# Tuning an antibody Fv against a Spongiibacter HPt domain-containing protein

Our target is an HPt domain-containing protein from Spongiibacter: MYGRIFTVPNPSHQDINEELRQLQRDYIKKLPGRVTQLVEAWTSNLAQPKEETLQDIYRQAHTIAGTSGVLGIDEVSQAARAIEQVIKERESNDSLSAEETSAAQHSIDILRELSTSSEIKIREINLQRR

Our starting Fv, numbered sequentially along each chain, is: VH: EVQLVQSGAELKKPGESLKISCKASGYSKGHYIIVWVRQMPGEGLEWMGSIYDGFTFIRYSLSFEGRVTFSVDKSTTTAYLQWSSLKVSDSAIYYCARELAPGPTVRILEPWGQGTLVTVSS VL: DIVMTQSPSSLSASVGDRVTITCRASQSISNNLNWYQQKPGKAPKVLIYAASSLQSGIPSRFSGSGSGSHFTLTISSLQPEDFATYYCQEDSRSLRFTFGQGTKVEIK

This is the structural model for those sequences.
Amino acid sequence: MYGRIFTVPNPSHQDINEELRQLQRDYIKKLPGRVTQLVEAWTSNLAQPKEETLQDIYRQAHTIAGTSGVLGIDEVSQAARAIEQVIKERESNDSLSAEETSAAQHSIDILRELSTSSEIKIREINLQRR
Amino acid sequence: EVQLVQSGAELKKPGESLKISCKASGYSKGHYIIVWVRQMPGEGLEWMGSIYDGFTFIRYSLSFEGRVTFSVDKSTTTAYLQWSSLKVSDSAIYYCARELAPGPTVRILEPWGQGTLVTVSS
Amino acid sequence: DIVMTQSPSSLSASVGDRVTITCRASQSISNNLNWYQQKPGKAPKVLIYAASSLQSGIPSRFSGSGSGSHFTLTISSLQPEDFATYYCQEDSRSLRFTFGQGTKVEIK
Repeated sequence: MYGRIFTVPNPSHQDINEELRQLQRDYIKKLPGRVTQLVEAWTSNLAQPKEETLQDIYRQAHTIAGTSGVLGIDEVSQAARAIEQVIKERESNDSLSAEETSAAQHSIDILRELSTSSEIKIREINLQRR
Repeated sequence: EVQLVQSGAELKKPGESLKISCKASGYSKGHYIIVWVRQMPGEGLEWMGSIYDGFTFIRYSLSFEGRVTFSVDKSTTTAYLQWSSLKVSDSAIYYCARELAPGPTVRILEPWGQGTLVTVSS
Repeated sequence: DIVMTQSPSSLSASVGDRVTITCRASQSISNNLNWYQQKPGKAPKVLIYAASSLQSGIPSRFSGSGSGSHFTLTISSLQPEDFATYYCQEDSRSLRFTFGQGTKVEIK
């Protein structure tokens, strides 16, 4: 095998774009599980409110919002960010008011609907710029 | 205490545009869903659709999609219902209501606005 | 879409009567059903949520029962102020609703 040189092609823009689409597809497949995990944390907090559980909900929502946004899944990112904002802006450290609970619940409902949708819109991400 | 105050009665001609309002007051924090409900003379309640002010999310019922437009002005906490071209068949009372979700499985409409009577006649 | 069908469309009853109104859903909605009362010239108000839970401030003569696709609203002893139209409303799907066509209750 000495003297044989293997030429490894550099990734093309088509190859890089396909890797991005694979990442998007992989994330969309995992998204229902992540949203279920968030909903479980939310349900637990409604039963026994505490700051620890609220912070965990915030962290999960923040992660979904960030990852979805980077991958161009903007509707999911916006719904998750709305949950994040309700938690961040709450009046009491340990609990949510009835109005805050309703606002977060509505955003969770929207996030759940989006997470199982076969029609999730994905923004085109321009990878050709350097 | 949350209250919804709607704009006054309207007398319009077919083909005219119209925008009616639903102003919310008494909210301490958070975002809200406003639901629009039509009640034609002598008829029942019809869900027209819902708008969430936390981010742009609107759901129209199939009967009203493409026939009306919902919008919200967050700075005034006011929701709007619009027609670009009224028909005589749009004559009705239009209610706004807040959707309240006090738990994971309960969605009720409380409170309601007082209603806006829209009369469309030549 | 879910279709909600109330019966009867109207009824006449006397003060003190027991009144029963039914609501049927075109598919199972578990206990995701609310009842509203609307008096003439007024906005509706919620009476019952989650099929059987009495809203705060509503008299105990109002009760709800049922699950799945068949629900009832009962007024155990009709009072003069109970003249109204009653609506069921499903909330089984997030972010959308369906009302029944209403049941008008009149005094004999």

Every structure here, and every verdict on whether binding rises, falls or holds, is computed rather than measured.

## 1. Heavy-chain His31Tyr/Phe55Glu

We begin with heavy-chain His31, which grazes target Gln85 and Ala103, and heavy-chain Phe55, which rests against target Gln78, Ala79, Ala82 and Ile110. His31Tyr/Phe55Glu versus the starting design: far weaker predicted binding, so the start remains our current lead.

The mutant cannot be placed reliably. A carboxylate plausibly suits that largely nonpolar patch poorly, but we cannot separate the two replacements.

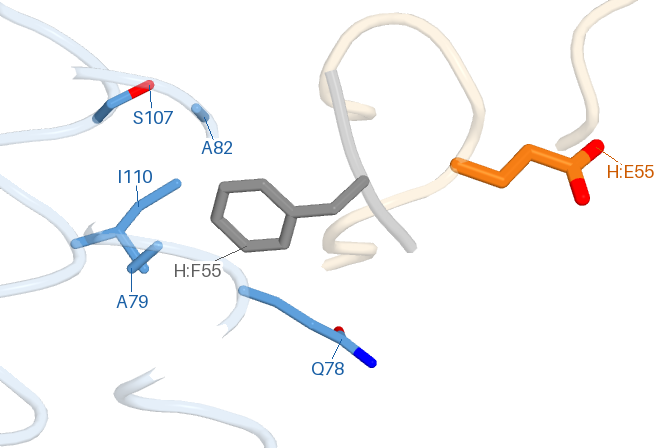
Heavy-chain Phe55Glu overlaid on the earlier pose, old side chain gray and new orange, with target Gln78, Ala79, Ala82 and Ile110 in blue. The close-ups each come from a single predicted structure, whose polar contacts are dashed; some don't hold up in repeat predictions, and the text doesn't count them.

## 2. Heavy-chain Leu100Ala/light-chain Arg96Phe

Heavy-chain Leu100 brushes target Ser102 and His106, while light-chain Arg96 forms a salt bridge with target Glu113. Per the model, Leu100Ala/Arg96Phe probably impairs recognition of the target, and we drop it.

No dependable pose emerges. Phenylalanine cannot form a salt bridge, which may contribute.

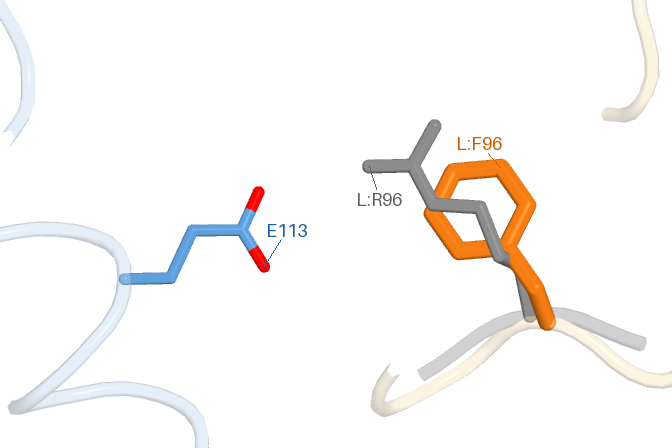
Light-chain Arg96Phe overlaid on the earlier pose, beside target Glu113.

## 3. Heavy-chain Tyr52Thr/Phe55Gly

In CDR-H2, Tyr52 hydrogen-bonds to target Ser107 and the Ala103 backbone, and like its neighbour Phe55 it leans on target Ile110. Given Tyr52Thr/Phe55Gly, the model expects diminished binding, so we keep both rings.

The new geometry is uncertain, but such small residues presumably leave the helical surface uncovered.

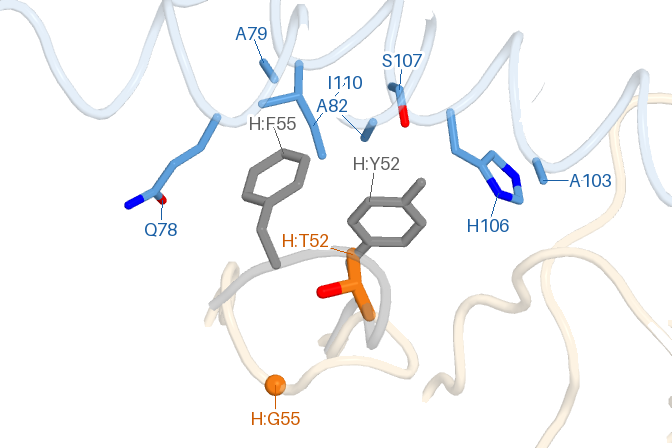
Heavy-chain Tyr52Thr/Phe55Gly overlaid on the earlier pose, with target Ala79, Ala103, Ser107 and Ile110.

## 4. Heavy-chain Phe57Val/light-chain Ser94Tyr

Heavy-chain Phe57 lies against target Ile110, and light-chain Ser94 against target Asp109. All told, the Phe57Val/Ser94Tyr mutant is predicted to bind more weakly, and the current lead stays.

The tyrosine contacts target Asp109 and Ile110 and hydrogen-bonds to the His106 backbone, but the valine hardly reaches Ile110. Lost aromatic packing may outweigh those gains.

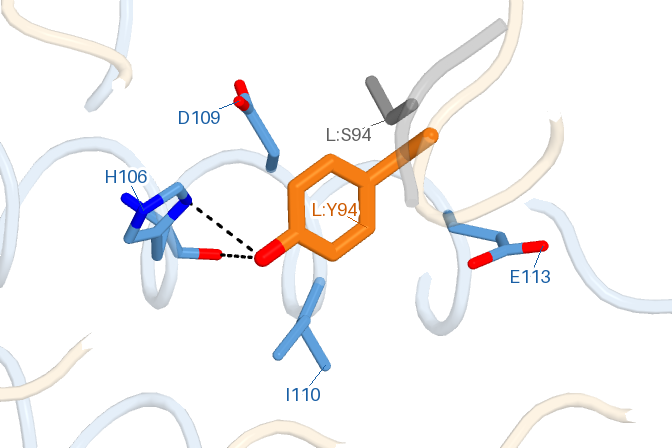
Light-chain Ser94Tyr with target His106, Asp109, Ile110 and Glu113.

## 5. Heavy-chain Gly30Asp/Phe55Tyr

Heavy-chain Gly30 has no lasting target contact, and Phe55, remember, covers the patch around target Ala79. What Gly30Asp/Phe55Tyr does, basically, is sharply reduce predicted binding. We discard it.

Without a trustworthy pose, we can only infer that the patch resists a hydroxyl, or that aspartate disturbs CDR-H1.

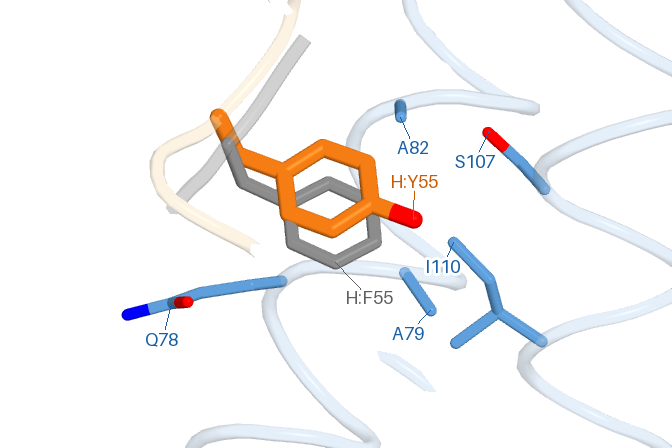
Heavy-chain Phe55Tyr with target Gln78, Ala79, Ala82 and Ile110.

## 6. Heavy-chain Phe57Tyr/light-chain Ser94Pro

Consider Phe57Tyr/Ser94Pro, at the positions touching target Ile110 and Asp109 respectively. Relative to the current lead, modelled affinity is raised, and we carry both replacements forward.

Heavy-chain Tyr57 keeps target Ile110, reaches Leu114 and hydrogen-bonds to Glu113. Light-chain Pro94 stays against target Asp109. The gain could come from keeping the ring while adding a polar tip, from proline stiffening CDR-L3, or from both.

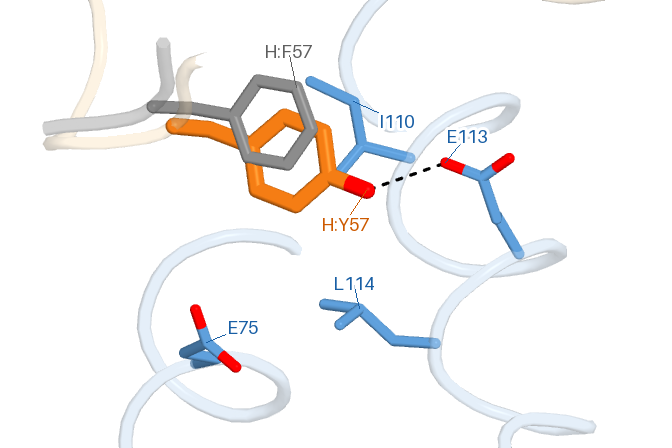
Heavy-chain Phe57Tyr with target Ile110, Glu113 and Leu114.

## 7. Heavy-chain Arg59Tyr/Gly103Ala

Heavy-chain Arg59 pairs its charge with target Glu113, and heavy-chain Gly103 skims target Thr101 and Gln105. Arg59Tyr/Gly103Ala versus the current lead: far weaker in the prediction, so neither is kept.

We get no reliable placement. The lost salt bridge, the bulky ring and reduced backbone freedom in CDR-H3 are all possible causes.

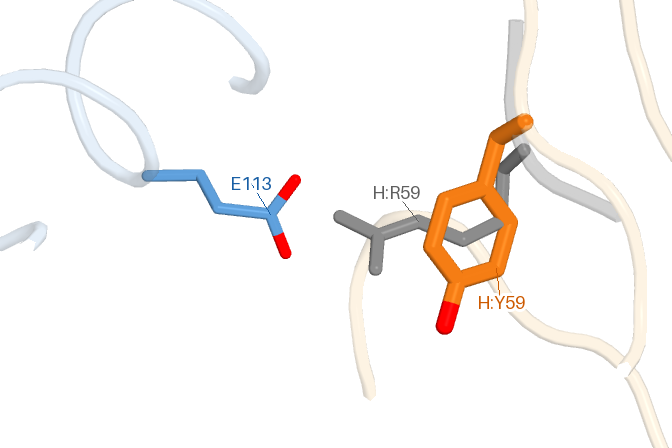
Heavy-chain Arg59Tyr overlaid on the earlier pose, beside target Glu113.

## 8. Heavy-chain Ile33Leu/Ala101Leu

Heavy-chain Ile33 touches target His106. Heavy-chain Ala101 nestles among target Ser102, Gln105 and His106, hydrogen-bonding to Ser102 through its backbone. Per the model, Ile33Leu/Ala101Leu probably impairs recognition, and we leave it behind.

Both leucines keep their packing partners, but those hydrogen bonds vanish, as does a salt bridge between heavy-chain Arg98 and target Glu99. Extra bulk may be nudging CDR-H3 out of position.

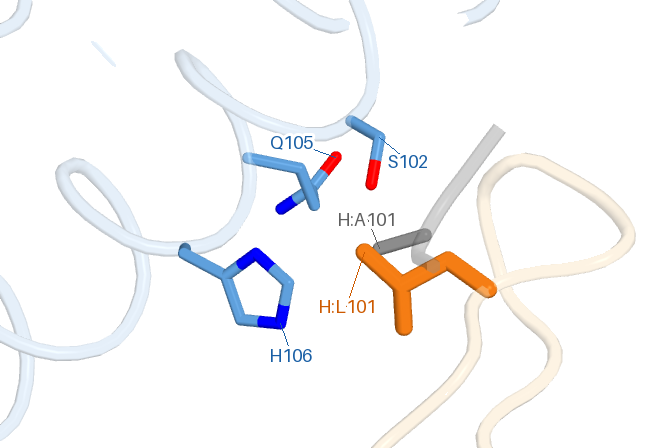
Heavy-chain Ala101Leu with target Ser102, Gln105 and His106.

## 9. Heavy-chain Ile33Ala/Leu100Phe

Now take heavy-chain Ile33, against target His106, together with heavy-chain Leu100, which only brushes target Ser102 and His106. Given Ile33Ala/Leu100Phe, the model expects improved binding. This becomes the current lead.

The alanine still meets target His106, and the phenylalanine spreads across target Ala98, Glu99 and Ser102. Heavy-chain His31 and Pro102 also settle against target Ala103 and Ala98 respectively, though heavy-chain Tyr57 loses target Leu114. The ring plausibly covers surface that leucine misses, but the alanine may help too.

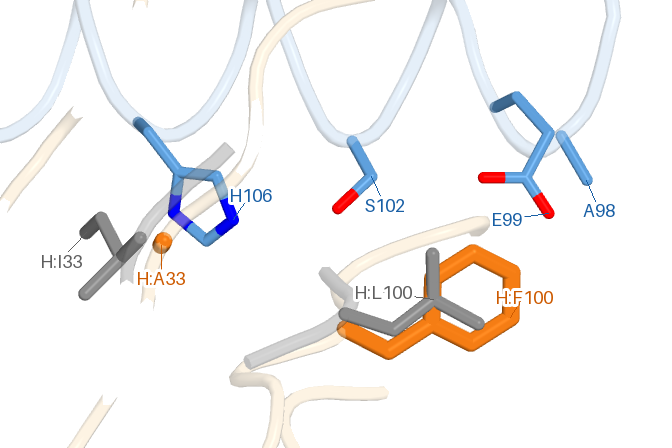
Heavy-chain Ile33Ala/Leu100Phe with target Ala98, Glu99, Ser102 and His106.

## 10. Heavy-chain Arg59Asn/light-chain Pro94Met

Heavy-chain Arg59 bridges to target Glu113, and light-chain Pro94 touches target Asp109. All told, the Arg59Asn/Pro94Met mutant is predicted to bind about as well as the current lead, which we retain.

Methionine keeps the Asp109 contact, while asparagine scarcely reaches Glu113. So this salt bridge looks dispensable, and mutant 7 more likely suffers from its new ring or lost glycine.

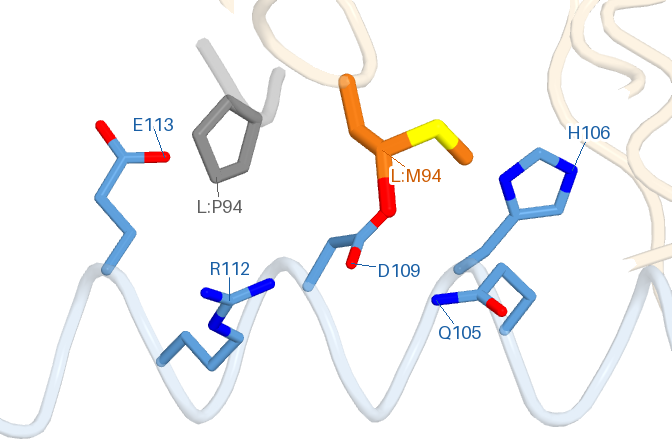
Light-chain Pro94Met with target His106, Asp109, Arg112 and Glu113.

## 11. Heavy-chain Tyr57Trp/Ala101Phe

Heavy-chain Tyr57 rests on target Ile110, while heavy-chain Ala101 touches target Gln105 and hydrogen-bonds to Ser102. What Tyr57Trp/Ala101Phe does, basically, is cut predicted binding severely, so we pass on it.

Tryptophan still meets target Ile110. Phenylalanine adds packing and keeps one hydrogen bond to target Ser102, but the backbone-to-backbone bond goes, and heavy-chain Pro102 leaves target Ala98. As in mutant 8, we suspect a crowded CDR-H3, without clearing the accompanying replacement.

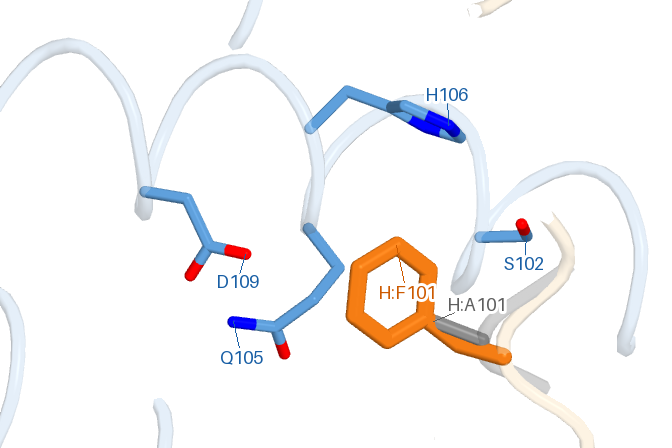
Heavy-chain Ala101Phe with target Ser102, Gln105, His106 and Asp109.

## 12. Heavy-chain Ser28Glu/Ala33Arg

Consider Ser28Glu/Ala33Arg in CDR-H1, where the serine grazes target Glu99 and the alanine touches target His106. Relative to the current lead, computed affinity is essentially neither raised nor lowered, and we adopt neither.

The glutamate finds no stable partner, and the arginine lies against target His106. Heavy-chain position 33 apparently accommodates very different sizes.

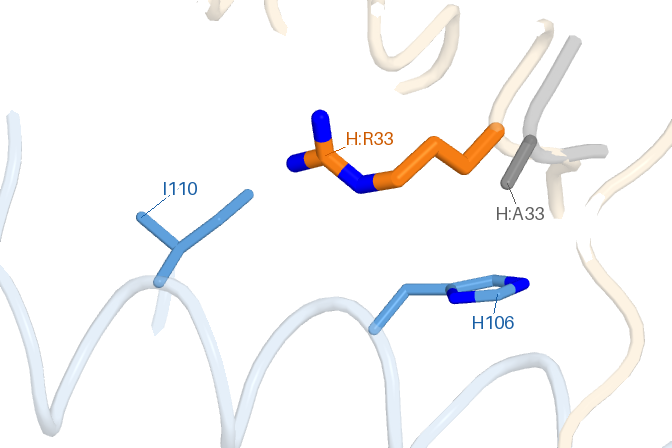
Heavy-chain Ala33Arg with target His106 and Ile110.

## 13. Heavy-chain His31Tyr/Glu99Leu

Heavy-chain His31 now touches target Ala103. Heavy-chain Glu99 lies against target His106 and hydrogen-bonds to it through its own backbone. His31Tyr/Glu99Leu versus the current lead: stronger predicted binding, so we keep both.

The tyrosine spans target Ala82, Val86 and Ala103, a nonpolar patch suited to a larger ring. The leucine preserves both interactions with target His106 and removes a negative charge, perhaps easing repulsion from target Asp109. Either could explain the gain. Since His31Tyr also appears in mutant 1, Phe55Glu looks the likelier culprit there.

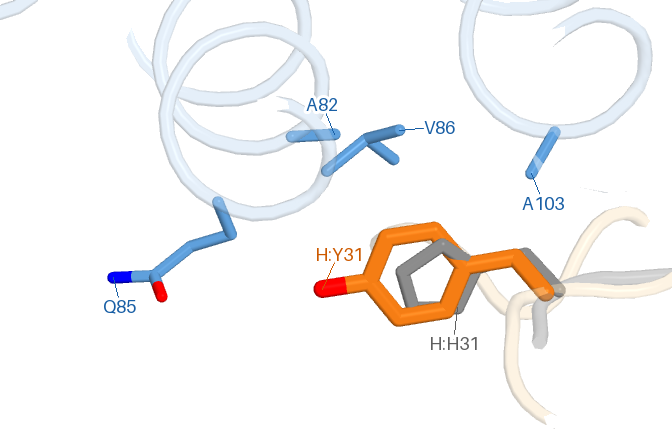
Heavy-chain His31Tyr with target Ala82, Gln85, Val86 and Ala103.

## 14. Heavy-chain Gly54Ala/Arg107Lys

Heavy-chain Gly54 skims target Ala82, while heavy-chain Arg107 touches target Gln105 and forms a salt bridge with Asp109. Per the model, Gly54Ala/Arg107Lys probably leaves recognition intact, and the current lead stands.

Alanine adds no real contact. Lysine gives up target Gln105 but keeps the bridge, suggesting that charge is what matters here.

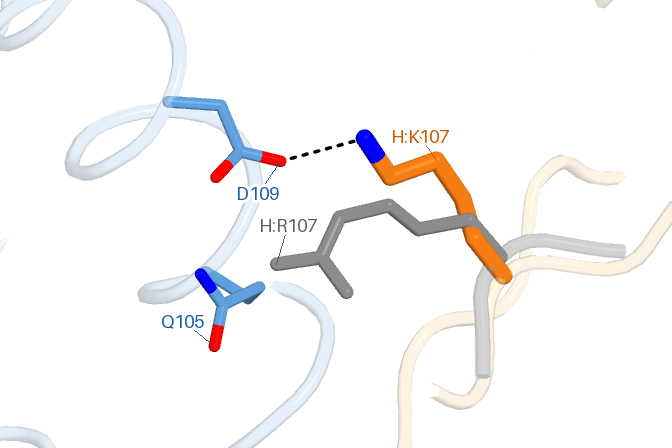
Heavy-chain Arg107Lys with target Gln105 and Asp109.

## What this target wants

Our best design is mutant 13, predicted to bind far better than the start, with a confidently modelled interface. It carries heavy-chain His31Tyr/Ile33Ala/Phe57Tyr/Glu99Leu/Leu100Phe and light-chain Ser94Pro.

Its sequence is: VH: EVQLVQSGAELKKPGESLKISCKASGYSKGYYAIVWVRQMPGEGLEWMGSIYDGFTYIRYSLSFEGRVTFSVDKSTTTAYLQWSSLKVSDSAIYYCARLFAPGPTVRILEPWGQGTLVTVSS VL: DIVMTQSPSSLSASVGDRVTITCRASQSISNNLNWYQQKPGKAPKVLIYAASSLQSGIPSRFSGSGSGSHFTLTISSLQPEDFATYYCQEDSRPLRFTFGQGTKVEIK

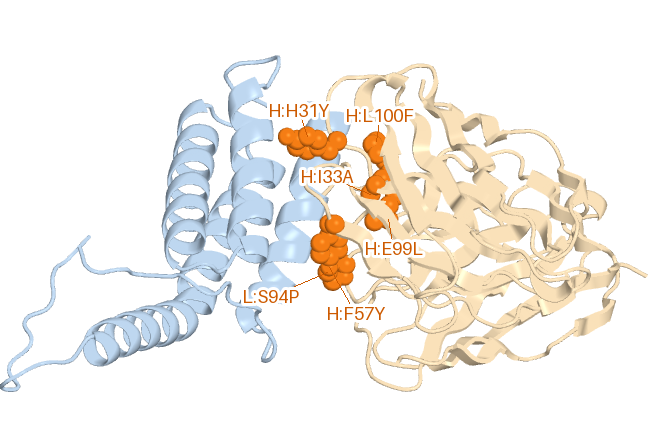
The whole final complex, target pale blue and binder pale orange, with side chains that differ from the start as orange spheres.

So what do the predictions favor, bearing in mind that every replacement comes paired? Chiefly, they favor heavy-chain aromatics across the target's helices: Tyr31 on target Ala82, Val86 and Ala103; Tyr52, Phe55 and Tyr57 around target Ile110; and Phe100 on target Ala98, Glu99 and Ser102. In CDR-H3, they favor uncharged Leu99 beside target His106, and a small Ala101 whose backbone can reach target Ser102.

Positive charges at heavy-chain 107 and light-chain 96 complement target Asp109 and Glu113, with light-chain Pro94 and Leu95 packing nearby. Heavy-chain Lys29 and Arg98 bridge to target Glu91 and Glu99, though neither is tested. Heavy-chain position 33 appears forgiving.

On the heavy chain, the predictions argue against bulk at 101, stripping the rings from 52, 55 or 57, and adding polarity at 55, and they suggest caution in replacing Gly30 or Gly103.